A leucine in a loop, flanked by a tyrosine and an asparagine, formed the centre of this site on the lactococcin 972 family bacteriocin from Agromyces atrinae. The binder was a 77-residue helical minibinder. All structures and changes in binding described here were predicted by computation, and none was observed experimentally.

Target sequence: MKRKNSARAAAIATVTAALLLGGSGAAHAVTEYPEGGVWTYGVYEPGSTPYAYSTYKHSYKTHGSSVRTTSGILYRSPDKAPGQTAHVEEATGYLNNKFFYRVNG

Starting binder sequence: QLSPNEHVVNAEQALLDKYEREGATPTEIAIAIRRTRAILAELEADTEIEPAEKARLRRRLRQLIAQGERLYAEARQ

Structure prediction before any mutation:
């Protein structure tokens, strides 16, 4: 049961990552729908340097996104008005990145 | 409930599975192998990931490298 759901989520993330990079390069992207918004996050590699990113959009609440890179530093997007996209990205390693969204009411 | 580290490895798995199913150029496959090896190197240097998770991810990454190398050899023929 959980394995089936996890496999579907991984497949969706792979398709999204390929489209976002516009090519053959792999980038992991996970799309989730917490609190009624659209949250996409992962690691992508535009050259040979991985970047962690977090993107969140909420249609009717103020919101934001954040990443904590492998260095432990938290990078926050600005707060965004309803309907605007919150995005933050930072150069990092592939593993041990943390990804966040926030809804401010 | 997947950790971000599992998602990274899952994305590489999905890409190589796509290449196996649909084909890919040797250059595309080589790039995927390089990245998978870079991820494995980062995993081996890590000291904070729980040992069972580290062992599980190592096994998966090694399998992905082997898959990529087979695909590369086939694509060059």
């Amino acid at each position: 049961m959980k394995r089936k759901n996890s496999a579907r989520a991984a497949a969706i993330a792979t398709v999204t990552a390929a489209l976002l990079l516009g090519g053959s390069g792999a980038a992991h992207a996970v799309t989730e729908y917490p609190e009624g918004g659209v949250w996409t996050y992962g690691v992508y590699e535009p050259g040979s340097t991985p970047y962690a990113y977090s993107t969140y959009k909420h249609s009717y609440k103020t919101h934001g996104s954040s990443v904590r890179t492998t260095s432990g530093i938290l990078y926050r997007s600005p707060d965004k008005a309803p309907g605007q996209t919150a995005h933050v990205e930072e150069a990092t390693g592939y593993l041990n990145n943390k990804f966040f969204y926030r809804v401010n009411g | 409930q997947l950790s971000p580290n599992e998602h990274v490895v899952n994305a590489e798995q999905a890409l190589l599975d796509k290449y196996e199913r649909e084909g890919a150029t040797p250059t595309e496959i080589a790039i995927a192998i390089r990245r998978t090896r870079a991820i494995l190197a980062e995993l081996e240097a890590d000291t904070e990931i729980e040992p069972a998770e580290k062992a599980r991810l190592r096994r998966r990454l090694r399998q992905l490298i082997a898959q990529g190398e087979r695909l590369y050899a086939e694509a060059r023929q």

That leucine, the target's L95, initially lay against N5 and V8 from the binder's first helix and I39, E42 and L43 from its second. Nearby, the binder's R34 and R35 formed salt bridges with the target's E45. Each trial mutated the best design so far, called the template, and was compared with it.

## Trial 1: V8Q

V8Q, in the first helix, left predicted affinity about the same. Valine had touched the target's H28 and L95. Glutamine hydrogen-bonded to H28 and leaned on Y94 instead of L95, while the binder's A38 lost contact with Y94. The new polar contact may merely have offset the lost packing, and valine stayed.

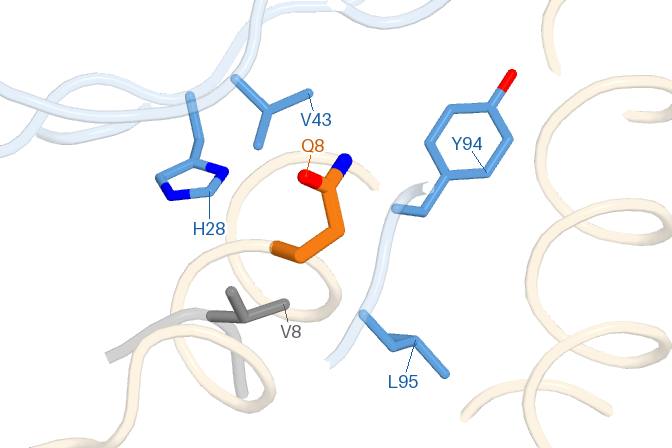
V8Q near the target's H28, V43, Y94 and L95, with the old side chain gray, the new one orange and target residues blue. Each close-up shows one of several predicted models, with close polar atoms joined by dashes; the text goes by what most predictions agree on, which may be fewer bonds.

## Trial 2: I39R

I39R, in the second helix, brought a large predicted loss. Isoleucine had rested against the target's Y94 and L95, whereas the arginine variant could not be placed reliably on the target. A long, charged side chain was probably a poor match for this hydrophobic patch.

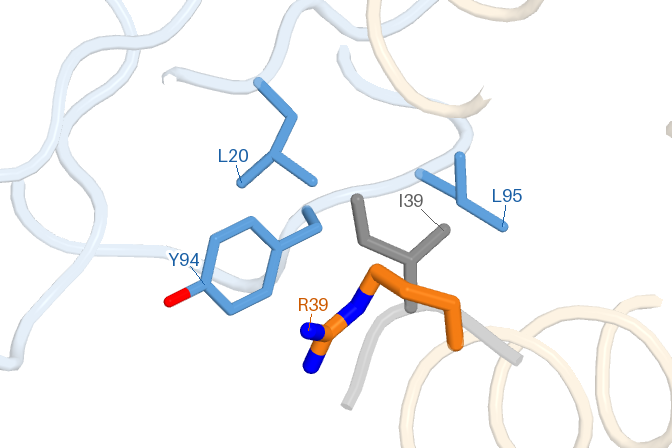
I39R with the target's L20, Y94 and L95.

## Trial 3: I31T/T36A

The second-helix pair I31T/T36A ranked higher and became the template. Neither original residue had a consistent target contact. The smaller, more polar T31 now touched the target's S24, while A36 made no lasting contact. Threonine may have suited its polar neighbour, and alanine generally favors a helix, but neither mutation could be credited alone.

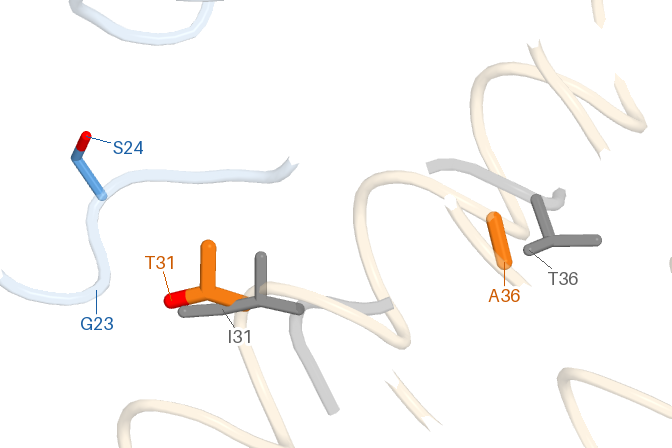
I31T/T36A with the target's G23 and S24.

## Trial 4: N5T/H7M

N5T/H7M, in the first helix, was predicted to destabilize the complex. N5 had hydrogen-bonded to both the backbone and side chain of the target's N96; threonine kept only the contact with L95. H7 had lain against the target's H28 and V30, but methionine found no stable partner. The binder shifted, and its P4, A11 and L43 lost contacts, though V8 reached L95. Either mutation could have been responsible.

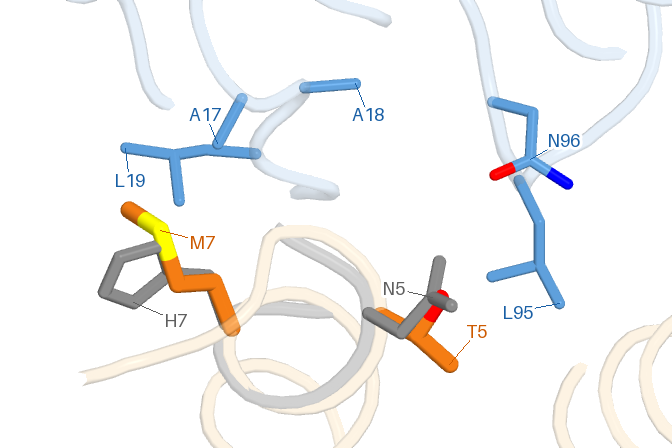
N5T/H7M with the target's A17, A18, L19, L95 and N96, the old binder overlaid on the new pose.

## Trial 5: V8Y

With V8Y, predicted affinity was much lower. In this template, the first-helix valine sat against the target's V43 and Y94. Tyrosine retained those contacts and added H28, while the binder's A14 met the target's L19. The contacts did not explain the loss, although a rigid ring may have crowded a space that tolerated valine and flexible glutamine.

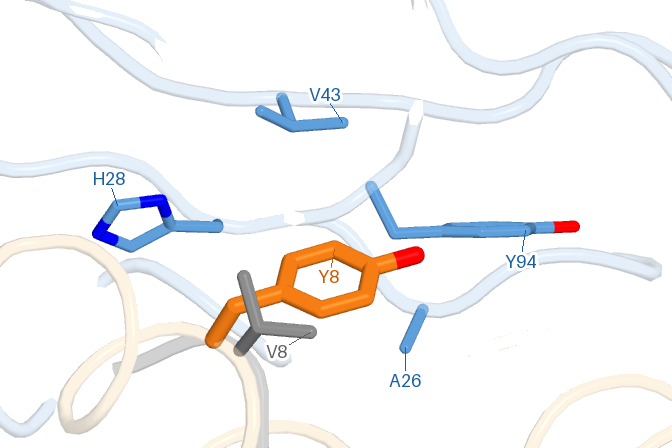
V8Y with the target's A26, H28, V43 and Y94.

## Trial 6: D46S

D46S, in the loop after the second helix, ranked level with the template and was not kept. Serine hydrogen-bonded to the target's N96 as aspartate had, and the binder's V8 gained contact with L95. A small polar group seemed sufficient here, with no need for a negative charge.

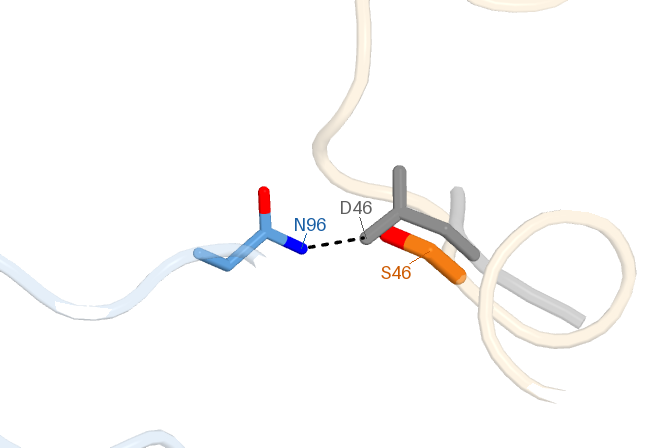
D46S with the target's N96.

## Trial 7: H7R

The first-helix mutation H7R was expected to hurt binding. Arginine exchanged histidine's packing against the target's H28 and V30 for a salt bridge to E32 and a hydrogen bond to Y41. The binder moved, bringing its V8 to L95 but separating its P4 from F99. The new polar bonds apparently did not repay the disturbed fit.

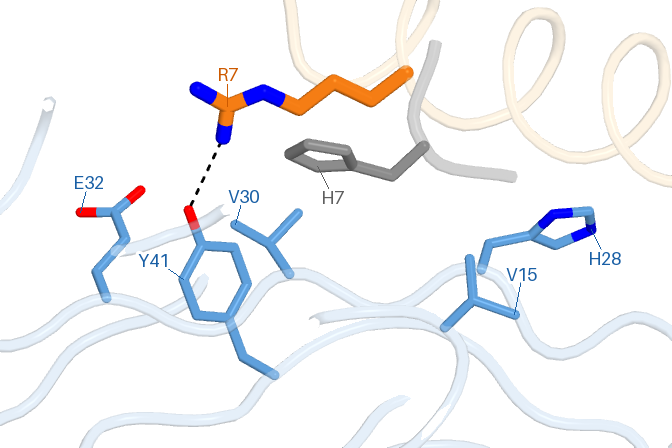
H7R with the target's H28, V30, E32 and Y41.

## Trial 8: N5P

N5P, early in the first helix, ranked lower. Proline still touched the target's L95 but had no side-chain amide with which to hydrogen-bond to N96, a likely cause of the loss. As the pose shifted, the binder's R34 met the target's S48, while H7 left H28 and I39 left L95.

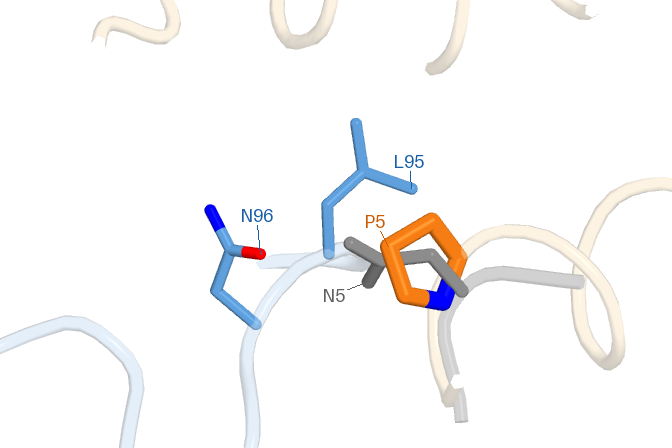
N5P with the target's L95 and N96.

## Trial 9: E12D

E12D made no appreciable difference to predicted affinity, and the template stood. Both glutamate and aspartate at this first-helix position only grazed the target's A26. Shortening the side chain preserved its charge and altered little at the interface.

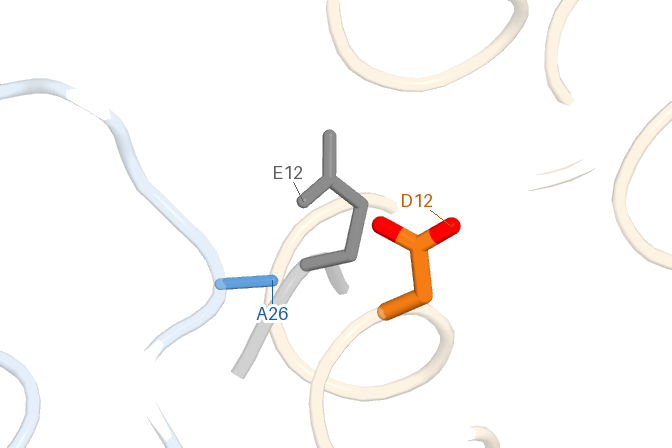
E12D with the target's A26.

## Trial 10: R35M

A predicted loss followed R35M in the second helix. Arginine had lain along the target's G25, A26, E45 and Y94, forming a salt bridge with E45. Methionine kept only the A26 and Y94 contacts, and the binder's H7 lost H28. It seemed to replace arginine's hydrocarbon stem without supplying the useful charged tip.

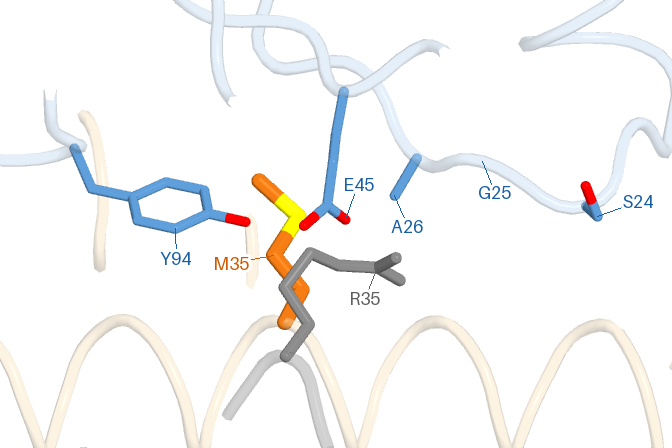
R35M with the target's G25, A26, E45 and Y94.

## Trial 11: K18R

K18R ranked about the same as the template, which was retained. Neither basic residue at this first-helix position engaged the target consistently. The binder's V8 picked up a contact with the target's H28, without evident benefit.

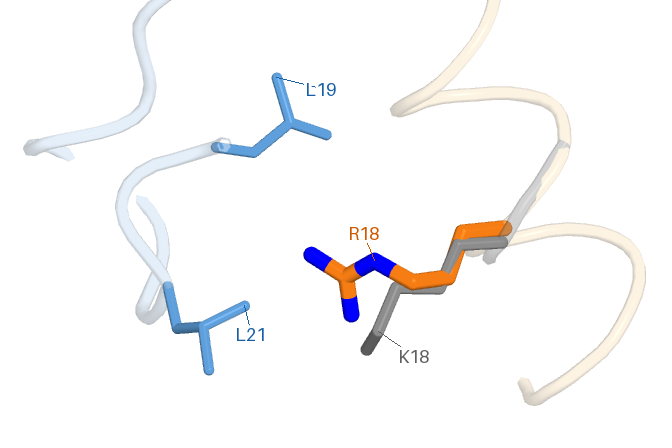
K18R with the target's L19 and L21.

## Trial 12: N5K/E42R

N5K/E42R was predicted to destabilize the complex severely. In the template, N5 of the first helix bonded to the target's N96, while E42 of the second lay along G93, Y94 and L95, hydrogen-bonding to the backbone of the latter two. The variant had no dependable binding pose. Arginine cannot accept backbone hydrogen bonds as a carboxylate does, and lysine lacks asparagine's amide, but their effects could not be separated.

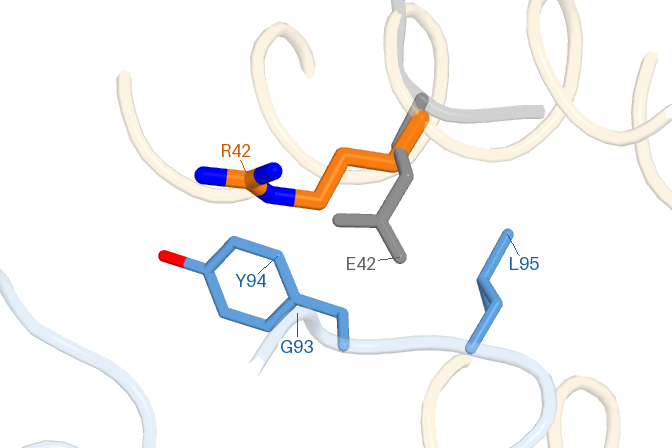
E42R with the target's G93, Y94 and L95, the variant overlaid on the earlier design's pose.

## Trial 13: N5Q

N5Q ranked far lower. Glutamine carried the same amide as asparagine, yet it lost the hydrogen bonds to the target's N96 and only brushed that residue and L95. The binder's I39 also lost L95. One extra methylene apparently put the amide out of register, suggesting that reach mattered as much as chemistry.

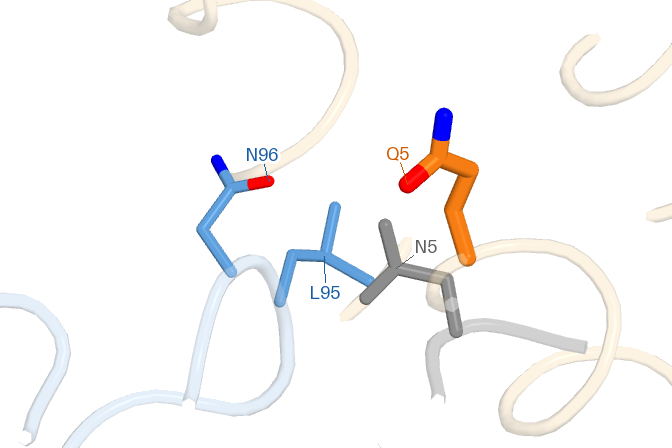
N5Q with the target's L95 and N96.

## Trial 14: N5H

Predicted affinity fell steeply with N5H. Histidine touched and hydrogen-bonded to the target's N96, but lost asparagine's backbone bond and its contact with L95. The binder shifted: V8 reached L95, while P4 left F99 and H7 left H28 and V30. The ring probably could not reproduce the compact amide's geometry.

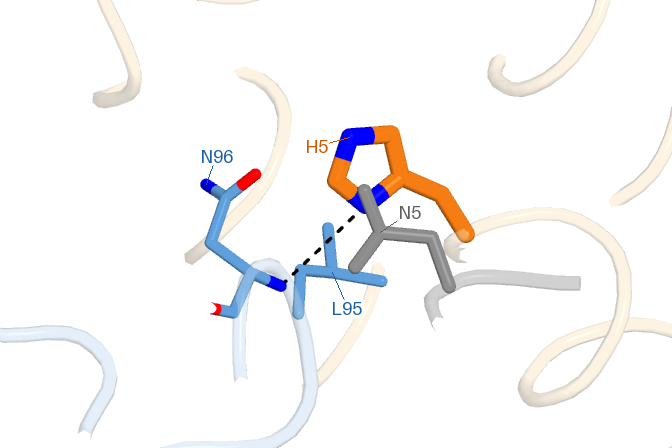
N5H with the target's L95 and N96.

## Trial 15: R35E

R35E was expected to hurt binding badly. In place of arginine's salt bridge, it set a negative charge beside the target's E45. Glutamate touched G25 and hydrogen-bonded to the A26 backbone, but lost Y94, and the binder's I39 lost L95. Charge repulsion plausibly explained why it fared worse than neutral methionine.

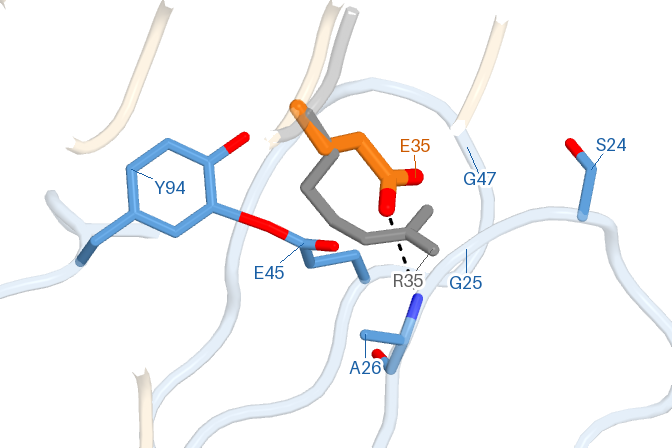
R35E with the target's G25, A26, E45 and Y94.

## Trial 16: P4K/R35T

P4K/R35T produced a large predicted loss. At the start of the first helix, lysine kept proline's contact with the target's F99 and added Y41. Threonine still touched Y94, but offered E45 a hydrogen bond instead of a salt bridge and no longer reached G25 or A26. The pose shifted, and the binder's I39 lost L95. The result fitted a preference for arginine at position 35, although P4K may have contributed.

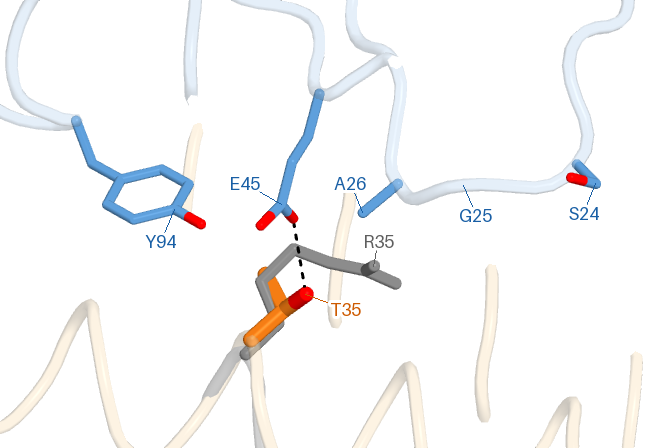
R35T with the target's G25, A26, E45 and Y94.

## Trial 17: E12K

E12K was predicted to stabilize the complex and became the template. Glutamate had only skimmed the target's A26, whereas lysine reached from the first helix to form a salt bridge with E45. As the pose adjusted, the binder's R34 gave up its own bridge to E45, and R35 left Y94 and hydrogen-bonded to the G47 backbone. Since aspartate had changed little here, the gain probably came from placing a positive charge within reach of E45.

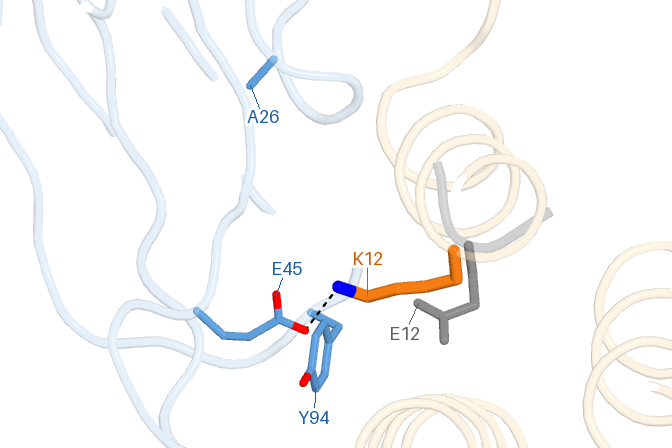
E12K with the target's A26, E45 and Y94.

## Trial 18: R62Q

R62Q, in the third helix, left the ranking essentially unchanged and was not carried forward. Neither residue made a persistent target contact, so this charge appeared to matter little. Elsewhere, the binder's A11 gained a contact with the target's A27.

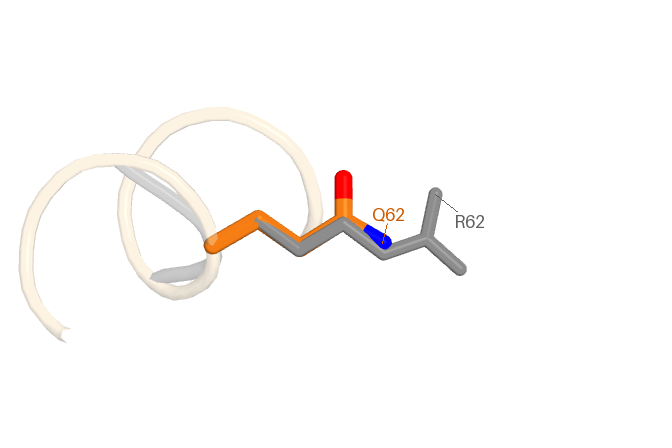
R62Q, with the old binder overlaid on the new pose and no target residue near enough to be drawn.

## Trial 19: A24G

A24G was expected neither to help nor to hurt, and alanine stayed. In the loop between the first two helices, neither residue held a contact with the target, so removing the methyl group cost no interface packing.

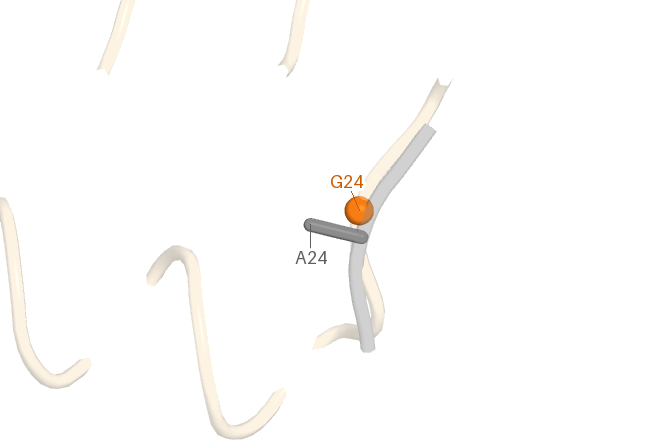
A24G, with no target residue near enough to be drawn.

## What the predictions favored

The best design combined I31T/T36A with E12K. It ranked far higher than the starting binder, and its interface was modelled with confidence.

Final binder sequence: QLSPNEHVVNAKQALLDKYEREGATPTEIATAIRRARAILAELEADTEIEPAEKARLRRRLRQLIAQGERLYAEARQ

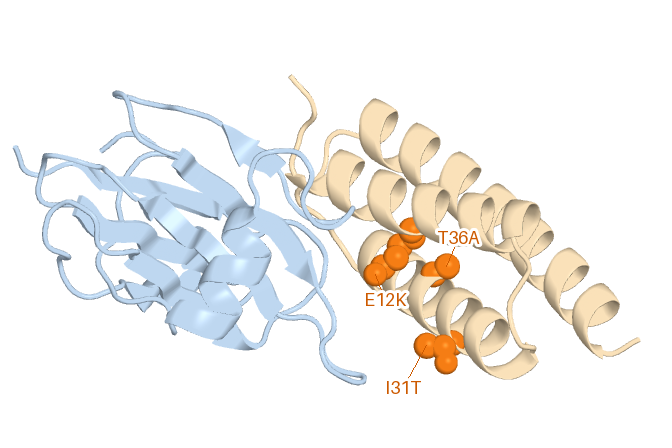
The final complex, with the target pale blue, the binder pale orange and side chains that differ from the start as orange spheres.

Around the target's Y94 and L95, the predictions favored hydrophobic packing from the binder's I39, accompanied by L43, and a modest side chain such as valine at position 8. At the target's N96, they favored asparagine specifically at binder position 5, while either aspartate or serine served at position 46. The binder's E42 bonded to the backbone of the same loop, and its P4 and H7 covered the target's F99 and V30, although P4 and E42 were never changed alone.

Near the target's E45, the predictions favored long, positive side chains, namely the binder's K12 and R35. T31 and A36 were supported only as a pair. The changes to avoid were arginine at binder positions 7 or 39, tyrosine at 8, a neutral or acidic residue at 35, and replacing N5, even with glutamine.